Two tryptophans and a phenylalanine sit on neighboring helices, with lysines and arginines scattered around them. That is the problem this site poses: a binder has to cover a broad, greasy aromatic surface while coping with the positive charge at its edges. The target is a DUF6922 domain-containing protein from a Saprospiraceae bacterium, and the binder is a nanobody. Everything below, structures and binding changes alike, comes from a computer model judging predicted interfaces; nothing was measured.

Target: MEKKSPPQLSRVLFWDTDYDSIDWDGKARYVIERVVTRGNWSDWIITREYYGLDRIRAEMLQSRDLDKKTLNFLSKLFNIPQEQFRCYTYIQLNPGHWVY

Starting nanobody: QVQLVESGGGSVQPGGSLRLSCVVSGYTSSIDYMGWFRQVPGKGLEWVSGIEVKSGTTYYADSVKGRFTISQDNAKNTVYLQMNSLKPEDTAMYYCAAHPSGGGGPFSNLYWGKGTQVTVSS

The two are predicted to dock like this:
Amino acid sequence: MEKKSPPQLSRVLFWDTDYDSIDWDGKARYVIERVVTRGNWSDWIITREYYGLDRIRAEMLQSRDLDKKTLNFLSKLFNIPQEQFRCYTYIQLNPGHWVY
Amino acid sequence: QVQLVESGGGSVQPGGSLRLSCVVSGYTSSIDYMGWFRQVPGKGLEWVSGIEVKSGTTYYADSVKGRFTISQDNAKNTVYLQMNSLKPEDTAMYYCAAHPSGGGGPFSNLYWGKGTQVTVSS
């Protein structure tokens, strides 16, 4: 059984919000997006342990805010074609314009 | 450019041990993380273990905690994965990966080796 203590991620990832009031369950997609696009490996490991790979997969399939390299990695991690990710369509429609 | 060469794979019986090595060569760009991934054909890529090069901090997937140990020898530009108490489910192609220092997320610009096969069968 995983313990659900609040994750201790790099605060700099959440520069635009109040870290201590983040709704970790309700804002999971936002959190995971920041980690996989801008976090370090510690942030990724903490996030993986906190949410579990099933939740991360579900949220990342619906994300519009992934870069090409992150998309490629997650496609391999989950063994899901890139075309099944919502962000794949976004990248094709906005070439050269990546998530921050 | 950075090149990674894995070695040490092979066949063992359940309960056996293997030690994988990953030698890093090429450009002198900083590497901040090195890790091991594994893959069974037709399955997704599974992260196994990693090490932060500067701090020496190690990380393990739950499936290998207590059985595998990652270590580094910076004088030889080498990372090791000691695999003990091997199980049939550890059978996979094992890949070494290196993350260069810099911006982007944990998966950006990973350098990959070509892999070394580990087979655990009775």
């Amino acid at each position: 059984m995983e313990k659900k203590s609040p994750p201790q991620l790099s605060r700099v990832l959440f520069w635009d919000t109040d870290y201590d009031s983040i709704d970790w369950d309700g804002k999971a997609r936002y959190v995971i997006e920041r980690v996989v696009t801008r976090g370090n490996w510690s942030d990724w490991i903490i996030t993986r342990e906190y949410y579990g790979l099933d939740r991360i997969r579900a949220e990342m399939l619906q994300s519009r805010d992934l870069d090409k390299k992150t998309l490629n990695f997650l496609s391999k991690l989950f063994n899901i074609p890139q075309e099944q990710f919502r962000c794949y369509t976004y990248i094709q429609l906005n070439p050269g314009h990546w998530v921050y | 450019q950075v090149q990674l060469v894995e070695s040490g794979g092979g066949s063992v019986q359940p309960g056996g041990s293997l030690r994988l090595s990953c030698v890093v060569s090429g450009y002198t760009s900083s590497i901040d993380y090195m890790g091991w991934f594994r893959q069974v054909p037709g399955k997704g890529l599974e992260w196994v273990s990693g090490i932060e090069v500067k701090s020496g901090t190690t990380y393990y997937a739950d499936s290998v905690k207590g059985r595998f140990t990652i270590s580094q020898d910076n004088a030889k530009n080498t990372v090791y994965l000691q695999m003990n108490s091997l199980k049939p489910e550890d059978t996979a192609m094992y890949y070494c990966a290196a993350h260069p220092s810099g911006g982007g997320g944990p998966f950006s610009n990973l350098y990959w080796g070509k892999g070394t096969q580990v087979t655990v069968s009775s």

Numbering runs straight along each chain, so it won't match the usual antibody schemes. On the target, the aromatic surface is Trp41, Trp44 and Phe73, with Val36 and Ile45 beside them. Lys69, Lys76, Arg38 and Arg48 supply the positive charge. The binder's long CDR3 loop covers much of this, helped by CDR1, CDR2 and several framework residues. Each variant was compared with the reference, meaning the best design at that point.

## Variant 1: H99Y

The model suggests that H99Y leaves affinity for the target much lower than before, so the starting design remained the reference. Position 99 is in the binder's CDR3, near the target's Trp41. His99 made no lasting contact there, and the model couldn't place Tyr99 with any confidence. The contacts therefore don't explain the drop.

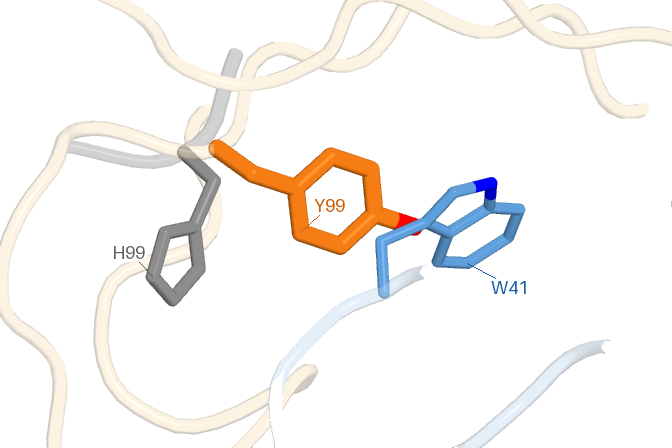
Close-up of H99Y, with the old side chain in gray, the new one in orange and the target's Trp41 in blue. The close-ups each come from a single predicted structure, whose polar contacts are dashed; the text follows the consensus of the predictions, so the two can differ.

## Variant 2: F107R

Predicted affinity for the target after F107R: sharply reduced. The reference didn't change. Phe107, in CDR3, was nestled against the target's Val36, Trp41, Trp44 and Phe73. Arg107 had no trustworthy placement. A likely reason is that a charged side chain is a poor replacement for an aromatic ring on such a greasy surface.

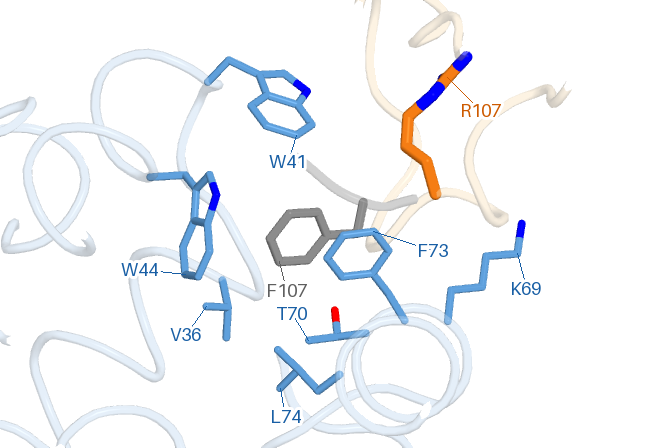
Close-up of F107R, laid onto the earlier design's pose, with target residues Val36, Trp41, Trp44, Lys69, Thr70, Phe73 and Leu74.

## Variant 3: G103S and N109D

The variant carrying G103S and N109D together is predicted to bind the target more tightly than the reference, and it became the new reference. Both swaps are in CDR3. Asn109 had hydrogen-bonded to the target's Lys69; Asp109 formed a salt bridge with it, and opposite charges plausibly helped. Residue 103 made no steady contact before or after. The binder's His99 also came to rest on Trp41. With two swaps made at once, the gain can't be pinned on either.

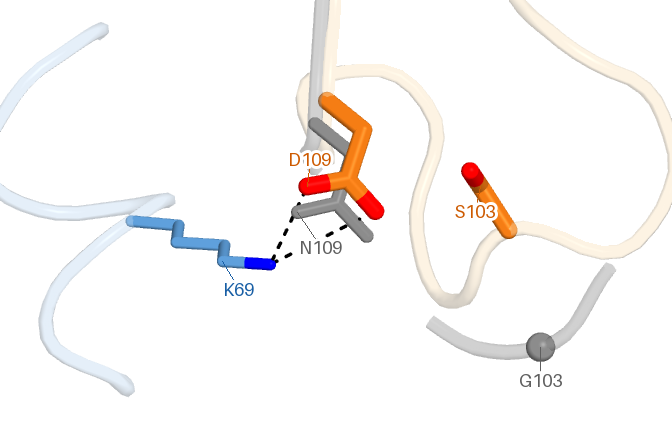
Close-up of G103S and N109D, with the target's Lys69.

## Variant 4: H99K

If the binder is given H99K, it will likely bind the target better. This swap was carried forward. His99 had been resting against the target's Trp41, while Lys99 showed no steady contact in this variant's predicted pose. On contacts alone you'd have expected a loss, so they don't explain the gain.

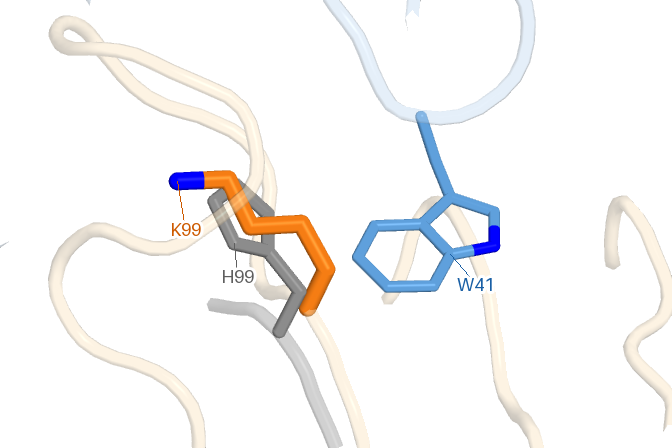
Close-up of H99K, with the target's Trp41.

## Variant 5: P106V

The model suggests that P106V leaves affinity for the target far lower than before, and the swap was dropped. Pro106, in CDR3, touched the target's Val36, Gly39, Trp41 and Trp44. Val106 kept Trp41, added Asn40 and paired backbone to backbone with Gly39, but lost Val36 and Trp44. Losing that nonpolar contact may have cost more than the new pairing returned.

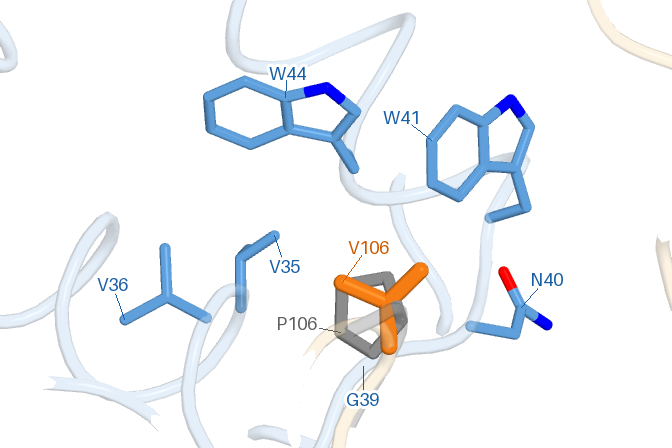
Close-up of P106V, with target residues Val35, Val36, Gly39, Asn40, Trp41 and Trp44.

## Variant 6: Y33R and G105S

Predicted affinity after Y33R and G105S together: heavily reduced, so the reference stood. Tyr33, in CDR1, had been stacked up against the target's Trp41. Gly105, in CDR3, had paired backbone to backbone with the target's Thr37. Neither replacement could be placed reliably. The pair doesn't show which swap did the damage.

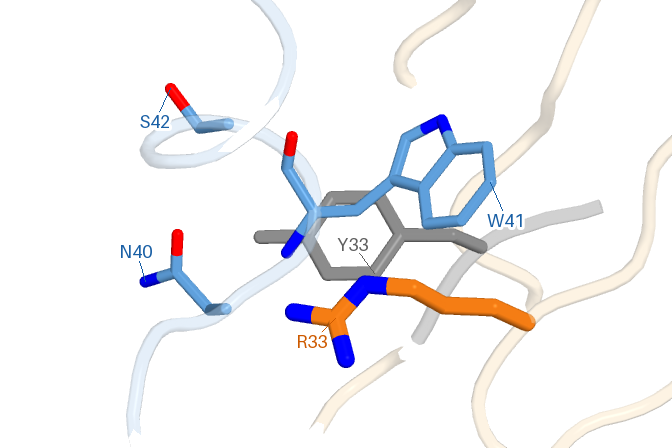
Close-up of Y33R, with target residues Asn40, Trp41 and Ser42.

## Variant 7: Y33V

The Y33V variant is predicted to bind the target less tightly than the reference, which was kept. Val33 still touched the target's Trp41, just as Tyr33 had. The contact partner was the same, but valine is smaller and has no aromatic ring, so it probably covers the tryptophan less well.

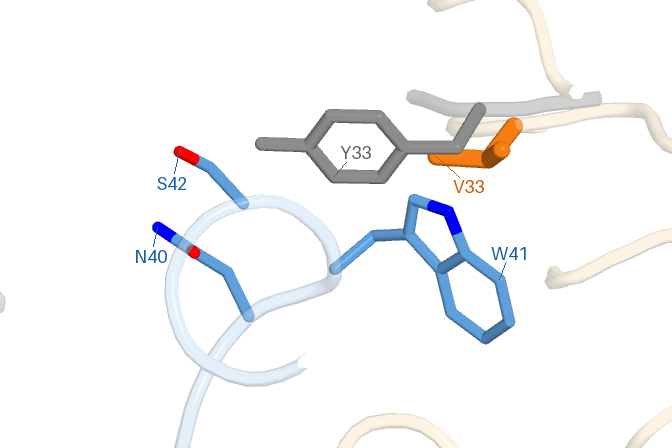
Close-up of Y33V, with target residues Asn40, Trp41 and Ser42.

## Variant 8: E52M

If the binder is given E52M, it will likely bind the target better, and this variant became the new reference. Glu52, in CDR2, had only grazed the target's Ser42. Met52 lay against both Trp41 and Ser42, and the binder's Phe107 picked up a contact with Thr70. An uncharged, greasy side chain seems a better match for a tryptophan than a carboxylate is.

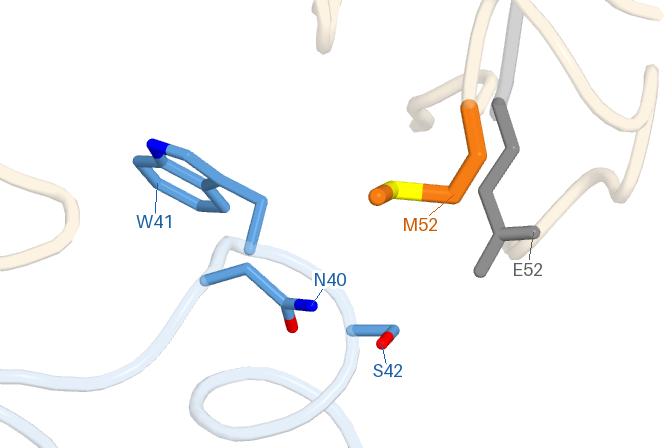
Close-up of E52M, with target residues Asn40, Trp41 and Ser42.

## Variant 9: M52E and P106F

The model suggests that M52E and P106F together leave affinity for the target much lower than before; neither was kept. Glu52 went back to skimming Trp41 and Ser42. Phe106 paired with the backbone of Gly39 and touched Asn40 and Trp41, but gave up Pro106's contacts with Val36 and Trp44. Elsewhere, Lys99 and Phe107 both came away from Trp41, and Gly105 lost its pairing with Thr37. The loss can't be divided between the two swaps.

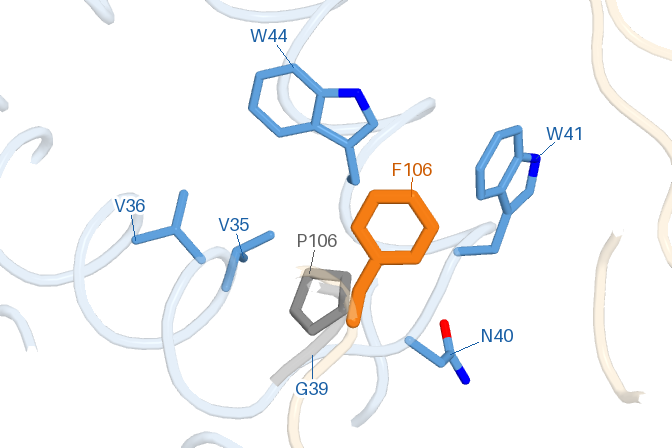
Close-up of P106F, with target residues Val35, Val36, Gly39, Asn40, Trp41 and Trp44.

## Variant 10: P106Y

Predicted affinity for the target after P106Y: strongly reduced, with no change of reference. Pro106 had been touching Val36, Gly39, Trp41 and Trp44, and its backbone hydrogen-bonded to Trp41. Tyr106 had no dependable position in the model. The much larger side chain may simply not fit where proline did.

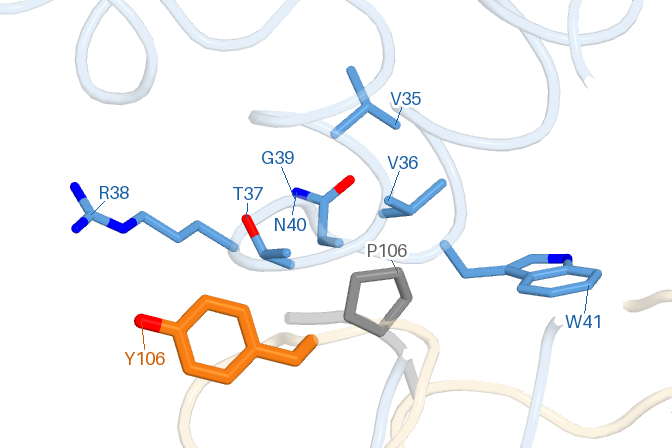
Close-up of P106Y, with target residues Val35, Val36, Thr37, Arg38, Gly39, Asn40 and Trp41.

## Variant 11: M52Y and G104I

The variant with M52Y and G104I is predicted to bind the target far less tightly than the reference, so both swaps were left out. Tyr52 looked good locally: it kept Met52's contacts with Trp41 and Ser42, and its side chain hydrogen-bonded to their backbone. Ile104, in CDR3, pressed on the target's Arg38, where Gly104 had only brushed past. Meanwhile Gly105 lost its pairing with Thr37, and Lys99 lost Trp41. Which swap was responsible stays open.

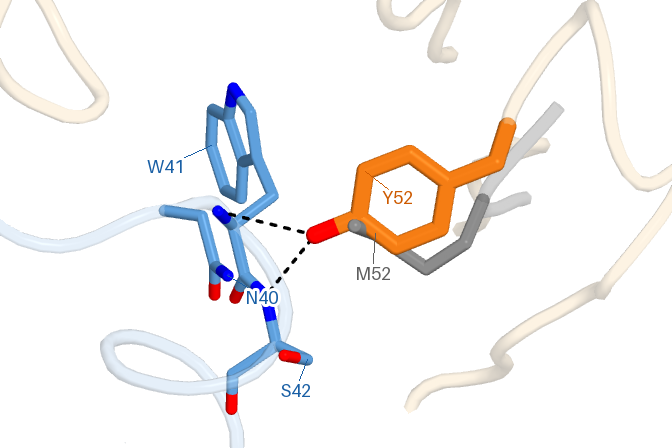
Close-up of M52Y, with target residues Asn40, Trp41 and Ser42.

## Variant 12: Y59W

If the binder is given Y59W, it will likely bind the target no differently, and the reference was left alone. Tyr59, in CDR2, touched the target's Ser42 and Ile45, and Trp59 touched the same two. Met52 did lose its contact with Trp41. One large aromatic side chain seems able to stand in for another here.

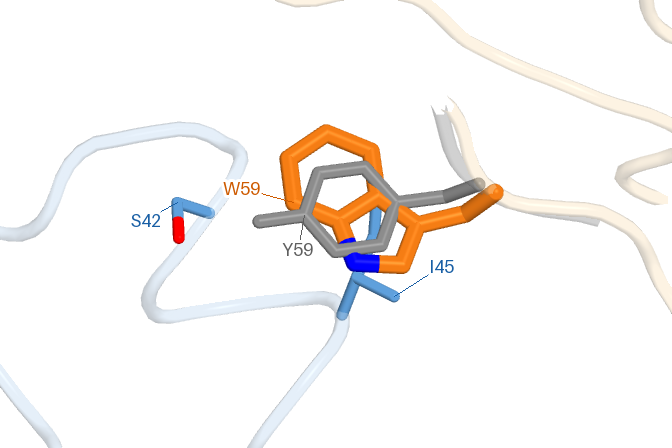
Close-up of Y59W, with target residues Ser42 and Ile45.

## Variant 13: G105F

The model suggests that G105F leaves affinity for the target far lower than before, so Gly105 stayed. This glycine's backbone paired with that of the target's Thr37. Phe105 couldn't be placed with confidence. A bulky side chain probably has no room where there was none before.

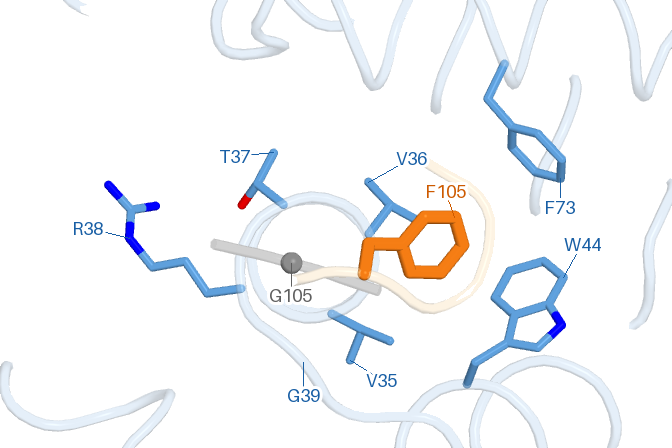
Close-up of G105F, with target residues Val35, Val36, Thr37, Arg38, Gly39, Trp44 and Phe73.

## Variant 14: D109W

Predicted affinity for the target after D109W: greatly reduced, and the reference held. Asp109 had been in a salt bridge with the target's Lys69. Trp109 had no reliable placement, and an uncharged side chain can't replace that salt bridge, which probably accounts for some of the loss.

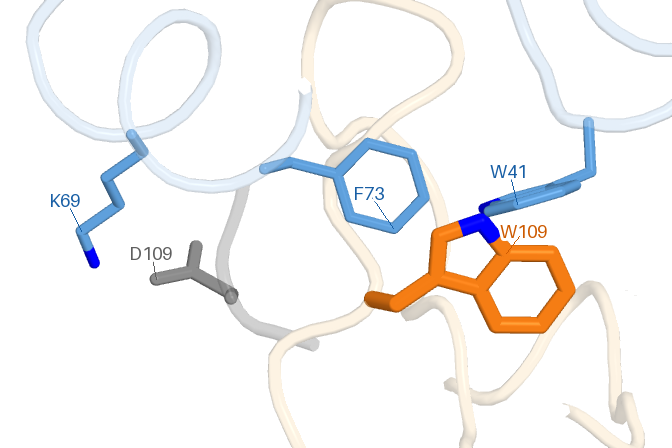
Close-up of D109W, laid onto the earlier design's pose, with target residues Trp41, Lys69 and Phe73.

## Variant 15: G105S

The G105S variant is predicted to bind the target much less tightly than the reference, which again stayed put. Here the swap was made alone. Gly105 had its backbone pairing with Thr37, while Ser105 had no trustworthy pose. Even a small side chain seems to be too much at this spot.

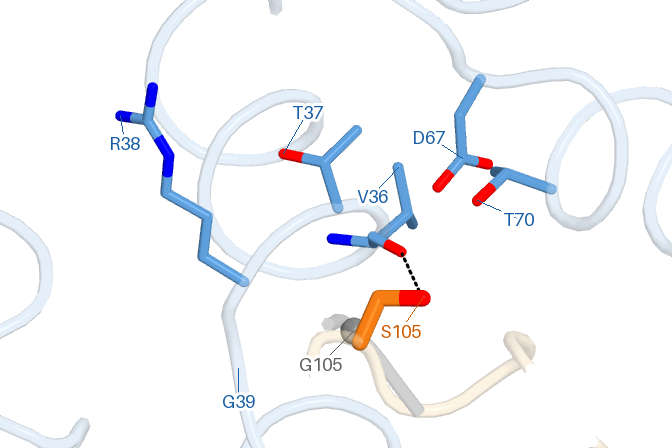
Close-up of G105S, with target residues Val36, Thr37, Arg38, Gly39, Asp67 and Thr70.

## Variant 16: K99L

If the binder is given K99L, it will likely bind the target much worse, so Lys99 was retained. In the reference, Lys99 did rest on the target's Trp41; Leu99 made no steady contact. Met52 let go of Trp41 and Ser42, and Gly105 lost its pairing with Thr37. New contacts from Tyr33, Trp47 and Ser108 evidently didn't compensate.

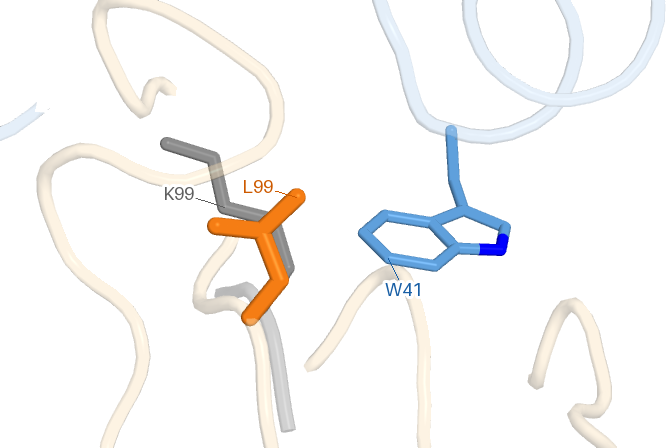
Close-up of K99L, with the target's Trp41.

## Variant 17: F107S

The model suggests that F107S leaves affinity for the target far lower than before, and Phe107 was kept. It had been touching Val36, Trp41, Trp44, Thr70 and Phe73. Ser107 couldn't be positioned confidently. Serine is small and polar, so it probably can't fill the space of an aromatic ring.

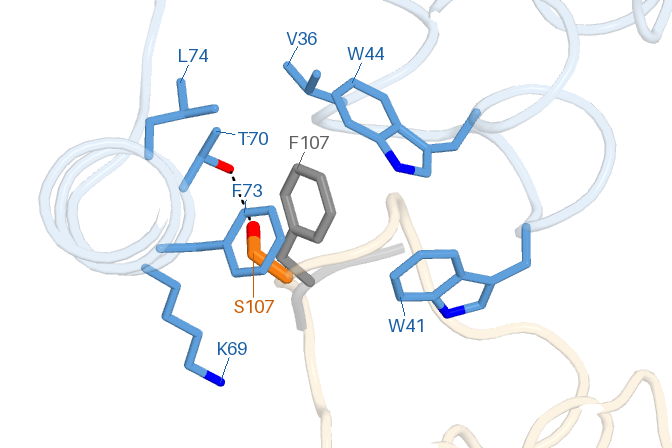
Close-up of F107S, with target residues Val36, Trp41, Trp44, Lys69, Thr70, Phe73 and Leu74.

## Variant 18: G104T

Predicted affinity for the target after G104T: reduced, so the reference was unchanged. Gly104 had only skimmed Thr37, Arg38 and Gly39. Thr104 gained a firmer contact with Arg38, but the neighboring Gly105 lost its backbone pairing with Thr37. That trade looks like a poor one.

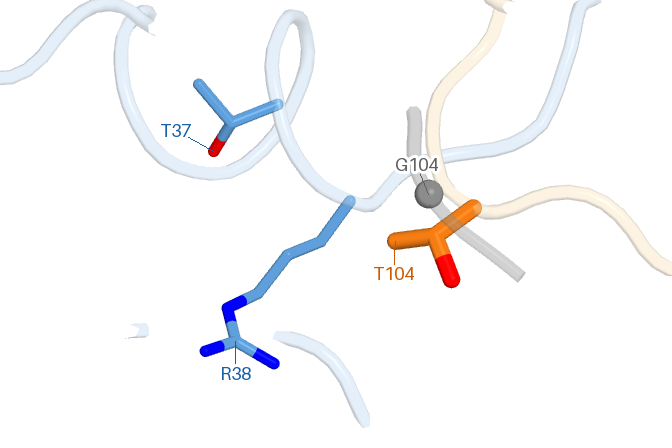
Close-up of G104T, with target residues Thr37 and Arg38.

## Variant 19: Y59Q

The Y59Q variant is predicted to bind the target far less tightly than the reference, and it was set aside. Gln59 held on to Ile45 but lost Ser42. Met52 also lost Ser42, Lys99 lost Trp41, and Pro106 lost its backbone hydrogen bond to Trp41. A polar, non-aromatic side chain is probably a weak substitute for tyrosine here.

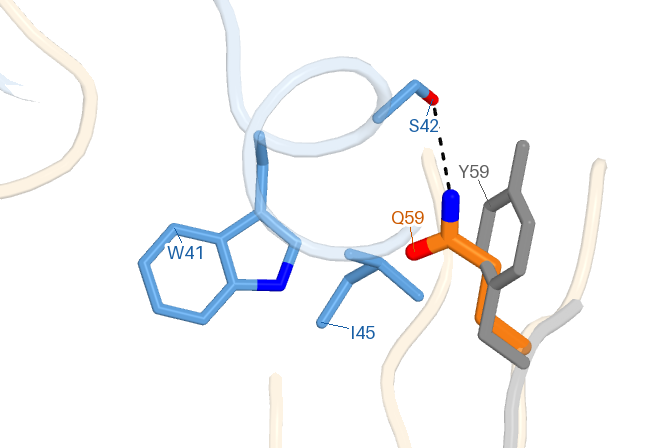
Close-up of Y59Q, with target residues Trp41, Ser42 and Ile45.

## The best design overall

The best design is the reference set by E52M, which also carries G103S, N109D and H99K. Its predicted binding is far better than the starting nanobody's.

Final nanobody: QVQLVESGGGSVQPGGSLRLSCVVSGYTSSIDYMGWFRQVPGKGLEWVSGIMVKSGTTYYADSVKGRFTISQDNAKNTVYLQMNSLKPEDTAMYYCAAKPSGSGGPFSDLYWGKGTQVTVSS

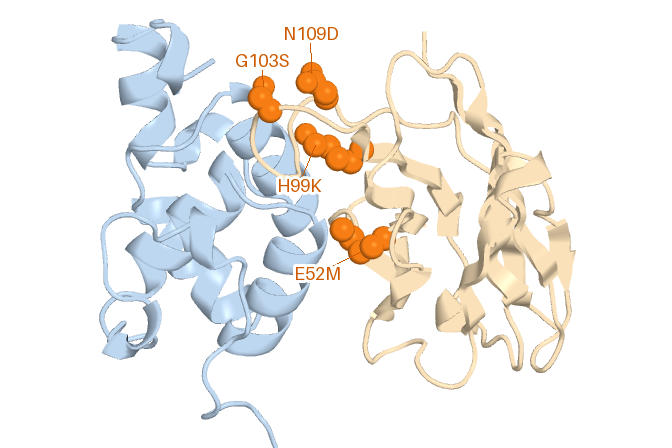
The whole final complex, with the target in pale blue, the binder in pale orange and the side chains that differ from the start as orange spheres.

## What this target wants from a binder

The predictions favor a binder built around the target's Trp41. Phe107 is the central piece, and it should stay aromatic: arginine and serine both failed badly in the model. Pro106 also looks hard to replace, since valine and tyrosine were each much worse, as was phenylalanine alongside M52E.

Keep Gly105 bare, because even serine was heavily penalized. Gly104 is best left small too; threonine cost affinity, and isoleucine did no better in its pairing with M52Y.

Around the edge, use a large aromatic at 59, where tyrosine and tryptophan were predicted equal and glutamine poor. Tyrosine at 33 beat valine; arginine there was only tried together with the harmful G105S. Methionine at 52 beat glutamate, while tyrosine there was never tested by itself.

Opposite the target's Lys69, an acid at 109 is favored, though its gain arrived together with G103S. Tryptophan there was much worse. At 99, lysine beat histidine and leucine, and tyrosine failed in the starting design, but the contacts only partly explain why.

The broad thing to avoid is trading the CDR3 loop's fit for one extra contact. Several variants gained a contact locally and were still predicted to bind worse.